Biochemist: The target is pyridoxamine 5'-phosphate oxidase from an unclassified Acidobacteriota bacterium, possibly just one domain of it: MIKQLSQEQSRELLRKCRIGRLGCIAGDEPYVVPVSYIFDGECAYMHSLPGHKIYAMRAHPRACLQVDEIEDDLRWKSVLAFGHYEEITNQDERARALAFLLSRFPQLTPVESFIVEDAGAPAPIVFRIRISRLTGICEGD

The starting nanobody, numbered sequentially along its chain, is: QVQLVESGGGLVQPGRSLRLSCAASGYTFSILDAAWYRQAPGKQRELVASIFINDITIYADSVKGRFTISRDNGKNTVYLQMNSLKPEDTAVYYCNVGIDSYWGQGTQVTVSS

Modelled complex:
């Protein structure tokens, strides 16, 4: 039987998960990619090289982050977090957001490893999805 | 309604200590990222200390070794232990929970003879 999660249960799943699916609007087309993120109760923080999702969200900032916990086809939870893209350009806020991300993900990703080894590569874009609405559903016991 | 309330400020002599507290009323989520900022008269607000998950912290160079940020999620409270206070630490200290999400009203710290 499929049930709604409470707002608290939905926020807890967002806190627990490390990887989600970020949906954005790319012209007239939905665009979805996996992302590593950290959630602080209000926003989901991420970083990226410049690329398609960044250009799409700069042009149209509405975004959705989906996360789940799937045990089997009869026991699962799924949350959608709707919000808008905010690029973090203030120096202190950017340093805090990067430190927050590194507190969850202390090792560099392959993309970040290329940046470190390529002196003169552009700094990563640090951004957040400021969440305005949460929906959650589950099935099981 | 979420409200952050700072306390523990005051007038102290150089070399003494103060402990600032920031209580987050109405906040129903664990404090995962928090900070203290300060602003002296006529100056821009500056980051003093931040705390993240697993007690990972960052500090401004001017306060390293003297100030310690901590939190107690059982009480929804963030702390700043300020040791070896100097006159240049005189400022209004502001608590922030969730990067640029919630701000307190500030508490005055004055360090003078």
């Amino acid at each position: 039987m499929i049930k709604q999660l409470s707002q608290e249960q939905s926020r807890e799943l967002l806190r627990k998960c490390r990887i989600g699916r970020l949906g954005c609007i790319a012209g007239d087309e939905p665009y979805v990619v996996p992302v590593s993120y950290i959630f602080d109760g209000e926003c989901a923080y991420m970083h990226s090289l410049p690329g398609h999702k960044i250009y799409a969200m700069r042009a149209h900032p509405r975004a959705c982050l989906q996360v789940d916990e799937i045990e089997d086809d009869l026991r699962w939870k799924s949350v959608l977090a709707f919000g808008h893209y905010e690029e973090i350009t203030n120096q202190d806020e950017r340093a805090r957001a990067l430190a927050f991300l590194l507190s969850r993900f202390p090792q560099l990703t392959p993309v970040e490893s290329f940046i470190v080894e390529d002196a003169g590569a552009p700094a990563p874009i640090v951004f957040r999805i400021r969440i305005s609405r949460l929906t959650g559903i589950c099935e099981g016991d | 309604q979420v409200q952050l309330v700072e306390s523990g400020g005051g007038l102290v002599q150089p070399g003494r200590s103060l402990r600032l507290s920031c209580a987050a009323s109405g906040y129903t989520f664990s404090i995962l990222d928090a900070a203290w900022y300060r602003q002296a008269p006529g100056k821009q607000r500056e980051l003093v200390a931040s705390i993240f998950i697993n007690d990972i912290t960052i500090y401004a160079d001017s306060v390293k070794g003297r100030f310690t940020i901590s939190r107690d999620n059982g009480k929804n409270t963030v702390y700043l232990q300020m040791n070896s206070l100097k006159p240049e630490d005189t400022a209004v200290y502001y608590c922030n929970v969730g990067i640029d999400s919630y701000w307190g009203q500030g508490t005055q710290v004055t360090v003078s003879s």

Structural biologist: Every structure and binding outcome here is a computed prediction, not a measurement.

Biochemist: What's the binding verdict on the first trial, Y27->K in the binder's CDR1?

Structural biologist: Unfavorable: much weaker predicted binding, so we keep the starting sequence as the working design. Y27 hydrogen-bonds to the backbone of D40, in a target loop. A flexible lysine may be a poor substitute for a rigid ring holding a hydroxyl in place, but the variant has no reliable placement on the target, so that is only an inference.

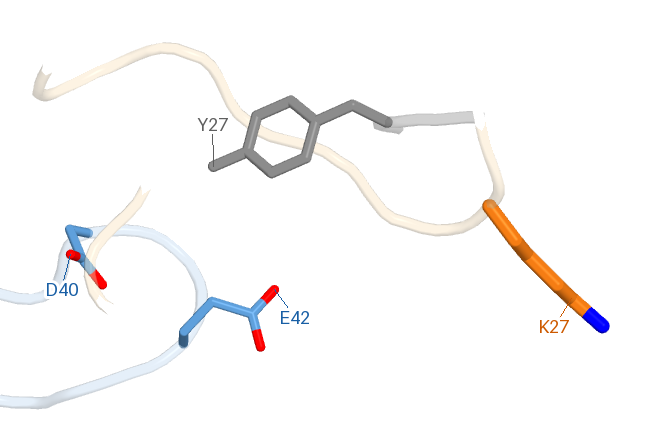
Y27->K overlaid on the earlier pose near target D40 and E42, with the old side chain gray, the new one orange and target residues blue. Here and below, any dashes link polar atoms that lie close in one sampled model; a bond that most other predictions lack is treated as absent in the text.

Biochemist: Is I99->V, in CDR3, likely to gain or lose affinity?

Structural biologist: Likely to lose a great deal, and I99 stays. Its side chain rests against target Y45, E93, R96 and A97, while its backbone hydrogen-bonds to target Y45 and R128. Valine is just one carbon shorter, yet the prediction can no longer dock the binder with any certainty. The fit here may be exacting.

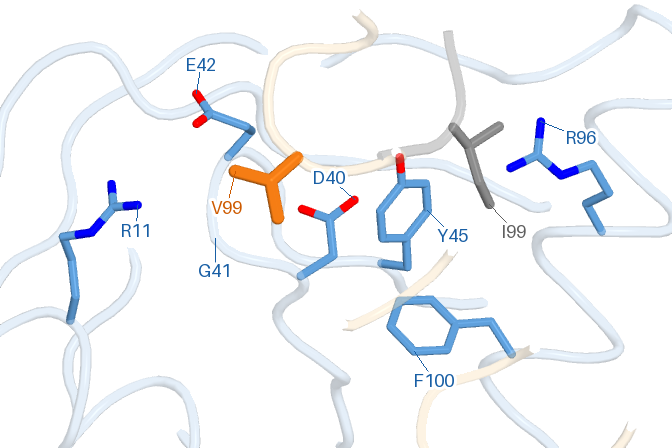
I99->V overlaid on the earlier pose, with target residues including D40, Y45, R96 and F100.

Biochemist: Is the F52->L/I53->T/D100->Q variant a stronger binder?

Structural biologist: No, it's predicted to be far weaker, with no dependable binding arrangement, and we drop it. In CDR2, F52 lies against R96, A99 and F100 of a target helix, and I53 against S103 and R104 further along. In CDR3, D100 sits beside the like-charged target E93. Shrinking the CDR2 side chains could cost more than neutralizing D100 returns, but the changes can't be judged separately.

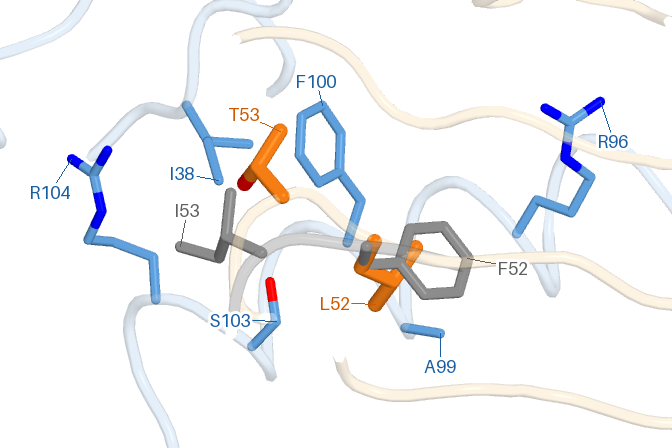
The F52->L/I53->T changes overlaid on the earlier pose, near target R96, A99, F100, S103 and R104.

Biochemist: True or false: with D33->A in CDR1, the binder no longer binds as well as the working design.

Structural biologist: False; it's predicted to bind better, and A33 joins the working design. D33 touches target F100 but also puts its negative charge close to target D40. Alanine keeps the F100 contact without that charge, and binder I99 now reaches F100 too. Binder A35 and I58 lose touch with target R96, and L47 with target D92, so relief from repulsion seems to outweigh some lost packing.

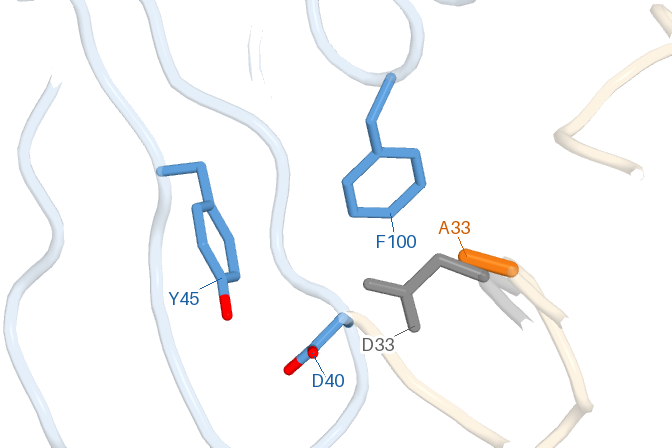
D33->A with target D40, Y45 and F100.

Biochemist: Evaluate G98->N in CDR3: better binder, worse binder, or equivalent?

Structural biologist: A far worse binder in the prediction, so G98 stays. The glycine only grazes target D40 and R96. Adding a side chain might crowd the site or restrict the loop in this design, but the variant's position is too uncertain to show a cause.

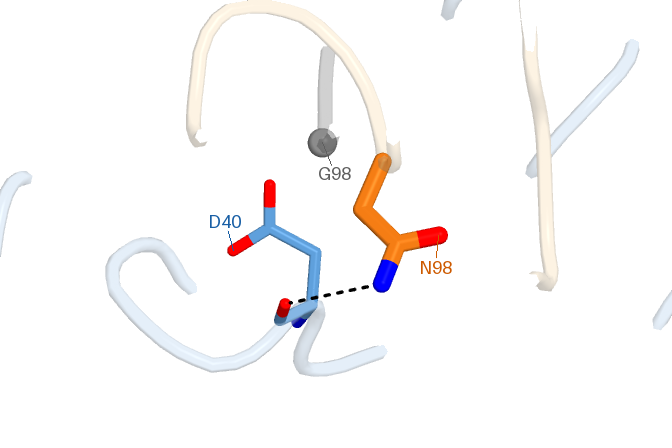
G98->N beside target D40.

Biochemist: What's the verdict on L32->D in CDR1?

Structural biologist: Indifferent: no real change in predicted binding, and we keep leucine. L32 leans on target R15 and F100. Aspartate still touches F100 and forms a salt bridge with R15, while binder F29 loses contact with target D40. The new charge pairing may simply offset the loss of nonpolar packing.

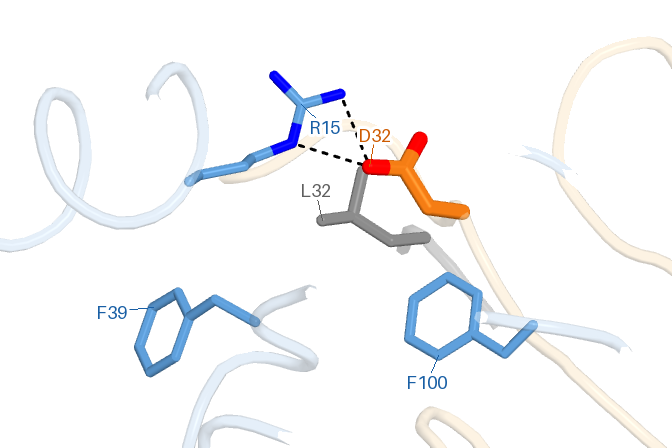
L32->D with target R15, F39 and F100.

Biochemist: Would F52->Y be expected to gain or lose affinity?

Structural biologist: It's expected to gain, and Y52 is carried forward. In the working design, F52 contacts target A99, F100 and S103. Tyrosine gives up S103 but stays against A99 and F100 and adds a hydrogen bond to target R96. The likely advantage is keeping the aromatic ring on the helix while offering a hydroxyl to the arginine.

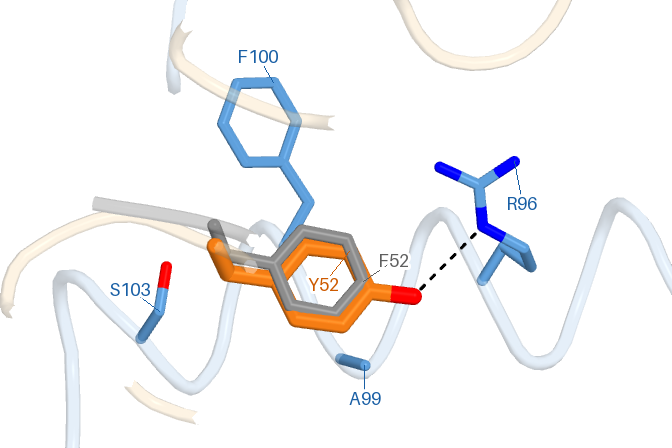
F52->Y with target R96, A99, F100 and S103.

Biochemist: With A33 and Y52 in place, is the I99->V variant a stronger binder?

Structural biologist: No, it's predicted to be weaker, so we keep isoleucine. I99 now nestles against target Y45, R96 and F100, with a backbone hydrogen bond to target D40. Valine retains all that, and adds contact with target A97 and a backbone hydrogen bond to R96. The contacts don't explain the loss, though isoleucine's extra carbon may fill the space better in both designs.

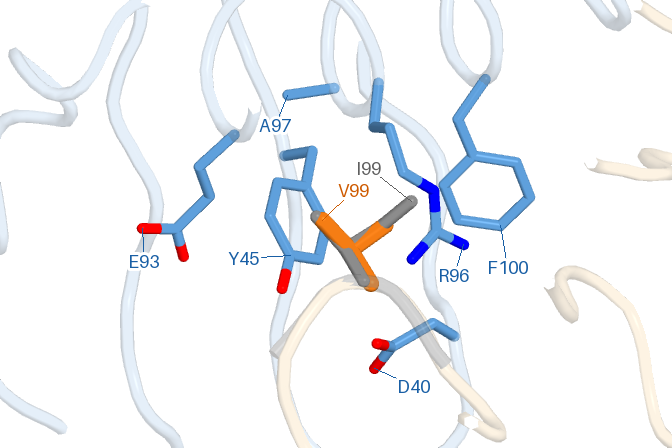
I99->V among target D40, Y45, E93, R96, A97 and F100.

Biochemist: True or false: with L32->D, tried now alongside Y52, the binder no longer binds as well as the working design.

Structural biologist: False; it's predicted to bind better, and D32 is adopted. Here L32 touches only target F100. Aspartate preserves that and makes the salt bridge to target R15, while binder S30 also comes up against R15 and hydrogen-bonds to it. Unlike before, leucine has no R15 contact to surrender, which may be why the same change now pays.

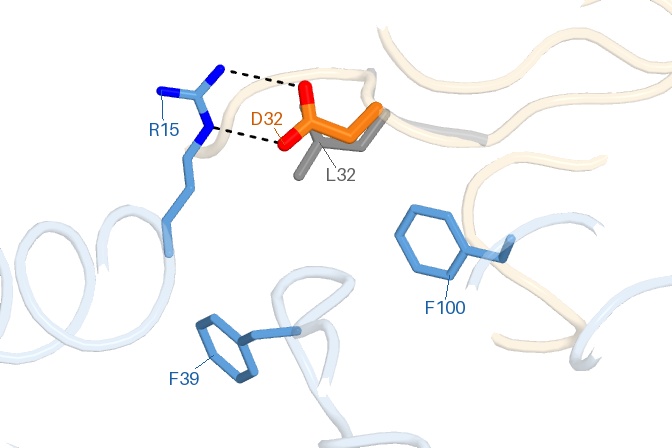
L32->D in the Y52 design, with target R15, F39 and F100.

Biochemist: How does I53->E rate: better, worse, or equivalent?

Structural biologist: Equivalent, by prediction, and I53 remains. It sits against target I38, S103 and R104. Glutamate still touches I38 and S103, gains a backbone hydrogen bond with S103, and forms a salt bridge with R104. Charged groups pay a price for shedding water, which could cancel the benefit of pairing them.

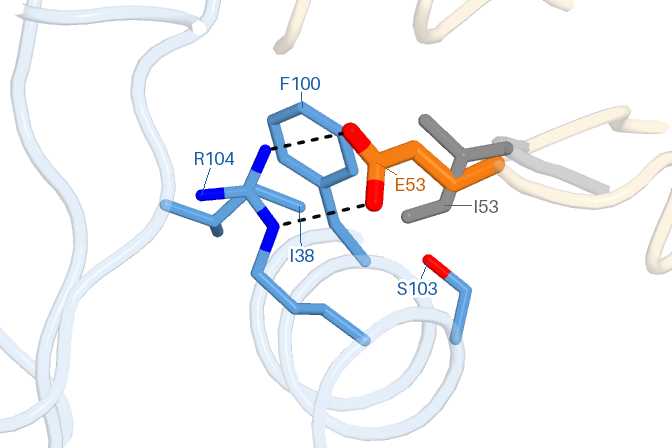
I53->E with target I38, F100, S103 and R104.

Biochemist: What's the binding verdict on S30->T in CDR1?

Structural biologist: Unfavorable: weaker predicted binding, so serine stays. S30 both touches target R15 and hydrogen-bonds to it, whereas threonine only touches it. Its extra methyl may turn the hydroxyl away or disturb the loop's shape, with nothing gained in return.

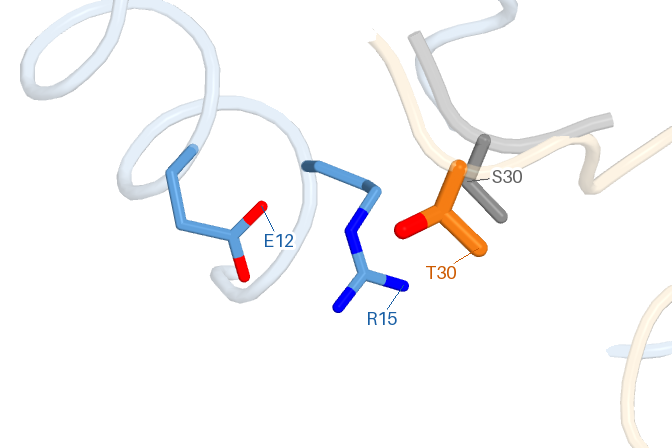
S30->T near target E12 and R15.

Biochemist: Is A33->D likely to gain or lose affinity in the current design?

Structural biologist: Likely to lose heavily, and we keep A33. Alanine sits against target F100, while the aspartate variant finds no convincing place on the target. This restores the charge that originally lay near target D40, now next to binder D32 as well. Both directions of the swap suggest that an acid is unwelcome here.

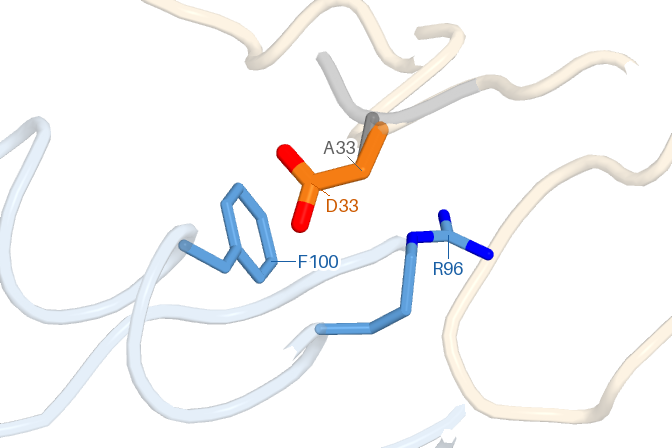
A33->D overlaid on the earlier pose, near target R96 and F100.

Biochemist: Does Y102->K, in CDR3, make a stronger binder?

Structural biologist: No, a weaker one is predicted, and Y102 is retained. Tyrosine lies against target E42 and hydrogen-bonds to it. Lysine makes a salt bridge there instead, and other contacts shift. Binder D100 pairs with target R128 and R130 but also approaches the like-charged E42. Hydrogen bonds disappear between binder Y37 and target R96, and between binder S101 and target D40. The new salt bridges apparently don't repay those losses and the missing ring.

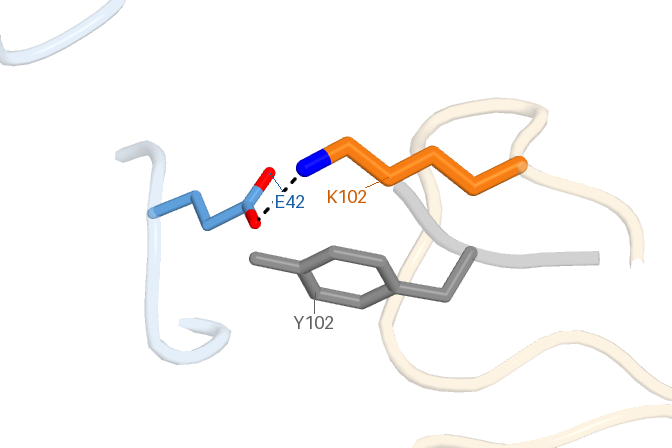
Y102->K beside target E42.

Biochemist: True or false: with S30->P/G98->N/D100->N, the binder no longer binds as well as the working design.

Structural biologist: False; it's predicted to bind better, and all three changes are carried forward. P30 keeps contact with target R15 without serine's hydrogen bond, so that bond is evidently dispensable in this combination. N98 preserves glycine's backbone hydrogen bond to target R96 and adds contact with target D40. N100 still touches target E93, no longer with a like charge, and hydrogen-bonds to R96. Framework Y37 gains packing and a hydrogen bond with target D92, while binder I99 and S101 lose their hydrogen bonds to D40.

Removing the repulsion is a plausible benefit, but no single change can take the credit. G98->N fared very badly alone in an earlier design, so its effect seems to depend on its surroundings.

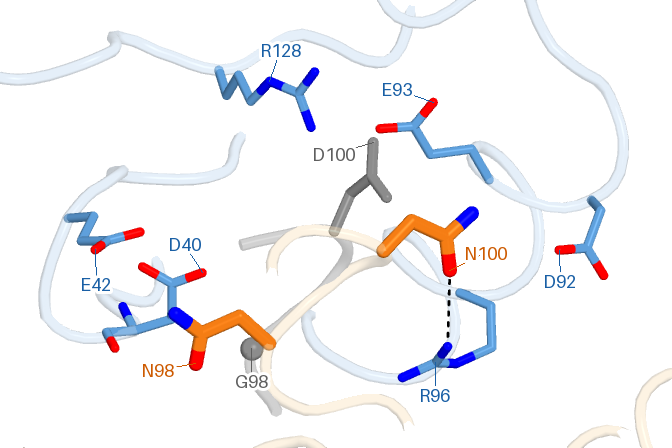
The G98->N/D100->N changes with target D40, E42, D92, E93, R96 and R128.

Biochemist: Evaluate Y27->N/F29->R/N98->Q: better, worse, or equivalent?

Structural biologist: Far worse in the prediction, and we discard it. Y27 hydrogen-bonds to the target's D40 backbone, and F29 settles among target R11, R15, F39, D40 and G41. Neither replacement holds any consistent contact. Q98 keeps asparagine's contacts and adds a hydrogen bond to the D40 backbone. That points toward the lost CDR1 rings, perhaps with R29 repelled by the target's arginines, though no change is isolated here.

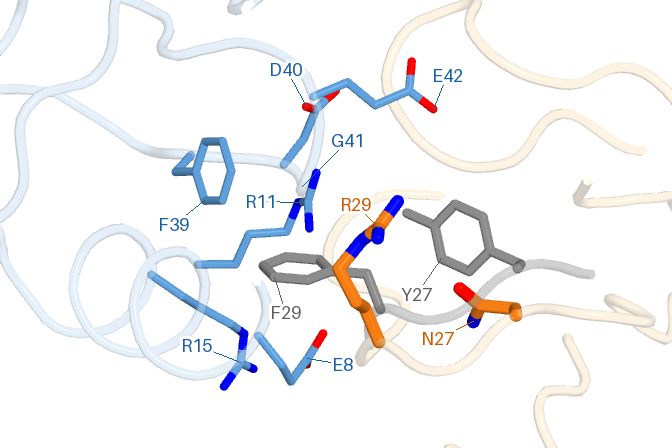
The Y27->N/F29->R changes near target R11, R15, F39, D40 and G41.

Biochemist: What's the verdict on D32->G/Y52->R/S101->G?

Structural biologist: Unfavorable: much weaker predicted binding and no trustworthy docking, so the working design stands. The changes remove D32's salt bridge to target R15 and swap Y52, a hydrogen-bond partner of target R96, for a residue sharing that arginine's charge. S101 in CDR3 only brushes target E42, but new glycines may loosen the loops. Any of these could contribute.

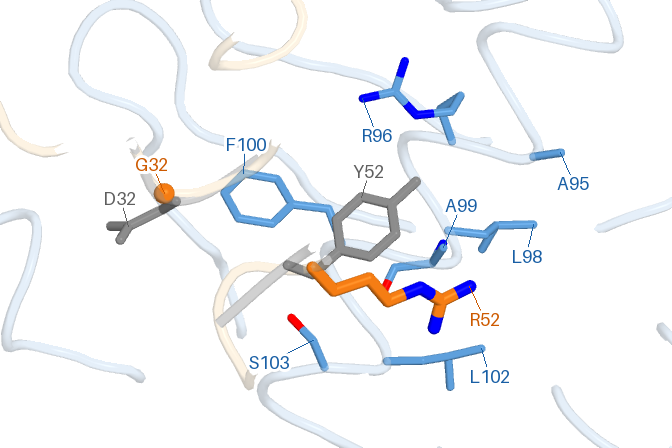
The D32->G/Y52->R changes overlaid on the earlier pose, with target residues including R96, A99, F100 and S103.

Biochemist: Is Y52->H likely to gain or lose affinity?

Structural biologist: Likely to lose a lot, so Y52 stays. Histidine touches target R96, A99 and F100 but lacks tyrosine's hydrogen bond to R96. Binder A35 and S50 gain contact with R96, while Y37 loses its hold on target D92. Phenylalanine also lacked that hydrogen bond, and histidine's smaller, more polar ring may additionally cover the helix less well.

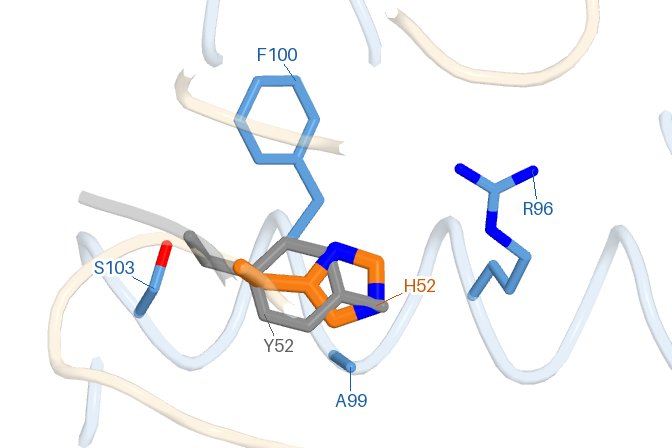
Y52->H with target R96, A99, F100 and S103.

Biochemist: Which design comes out best overall?

Structural biologist: The one carrying S30->P/L32->D/D33->A/F52->Y/G98->N/D100->N. It's predicted to bind far better than the start, with a confidently modelled interface. Its sequence is: QVQLVESGGGLVQPGRSLRLSCAASGYTFPIDAAAWYRQAPGKQRELVASIYINDITIYADSVKGRFTISRDNGKNTVYLQMNSLKPEDTAVYYCNVNINSYWGQGTQVTVSS

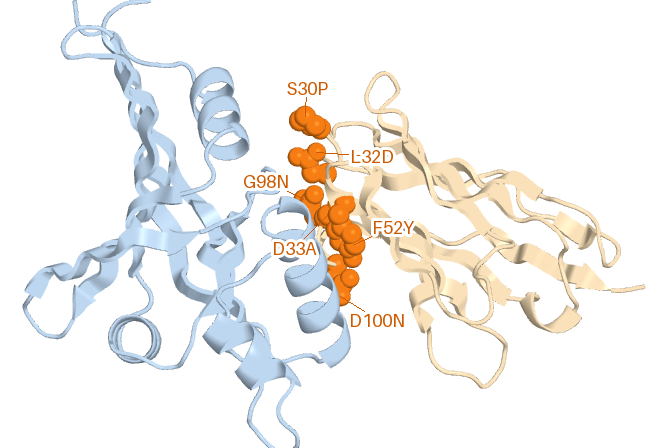
The whole final complex, with the target pale blue, the binder pale orange and side chains that differ from the start as orange spheres.

Biochemist: So what does this target want from a binder?

Structural biologist: The predictions favor polar partners around target R96 and nonpolar contact around target F100. Binder Y37, Y52, N96, N100 and the N98 backbone hydrogen-bond to R96, while Y52, I99 and A33 lie against F100. Tyrosine is preferred at binder position 52, isoleucine at 99, and a small, uncharged side chain at 33.

Along the target loop from F39 to E42, they favor keeping the binder's aromatic Y27, F29 and Y102. Target R15 suits an aspartate at binder position 32, at least once Y52 is present. P30, N98 and N100 are supported only as a set, and position 53 accepts isoleucine or glutamate.

They argue against an acid at 33, threonine at 30, valine at 99, histidine at 52, and lysine at 27 or 102. An added salt bridge doesn't guarantee better predicted binding, and a change that disappoints in one design can be worth revisiting after the rest of the binder has changed.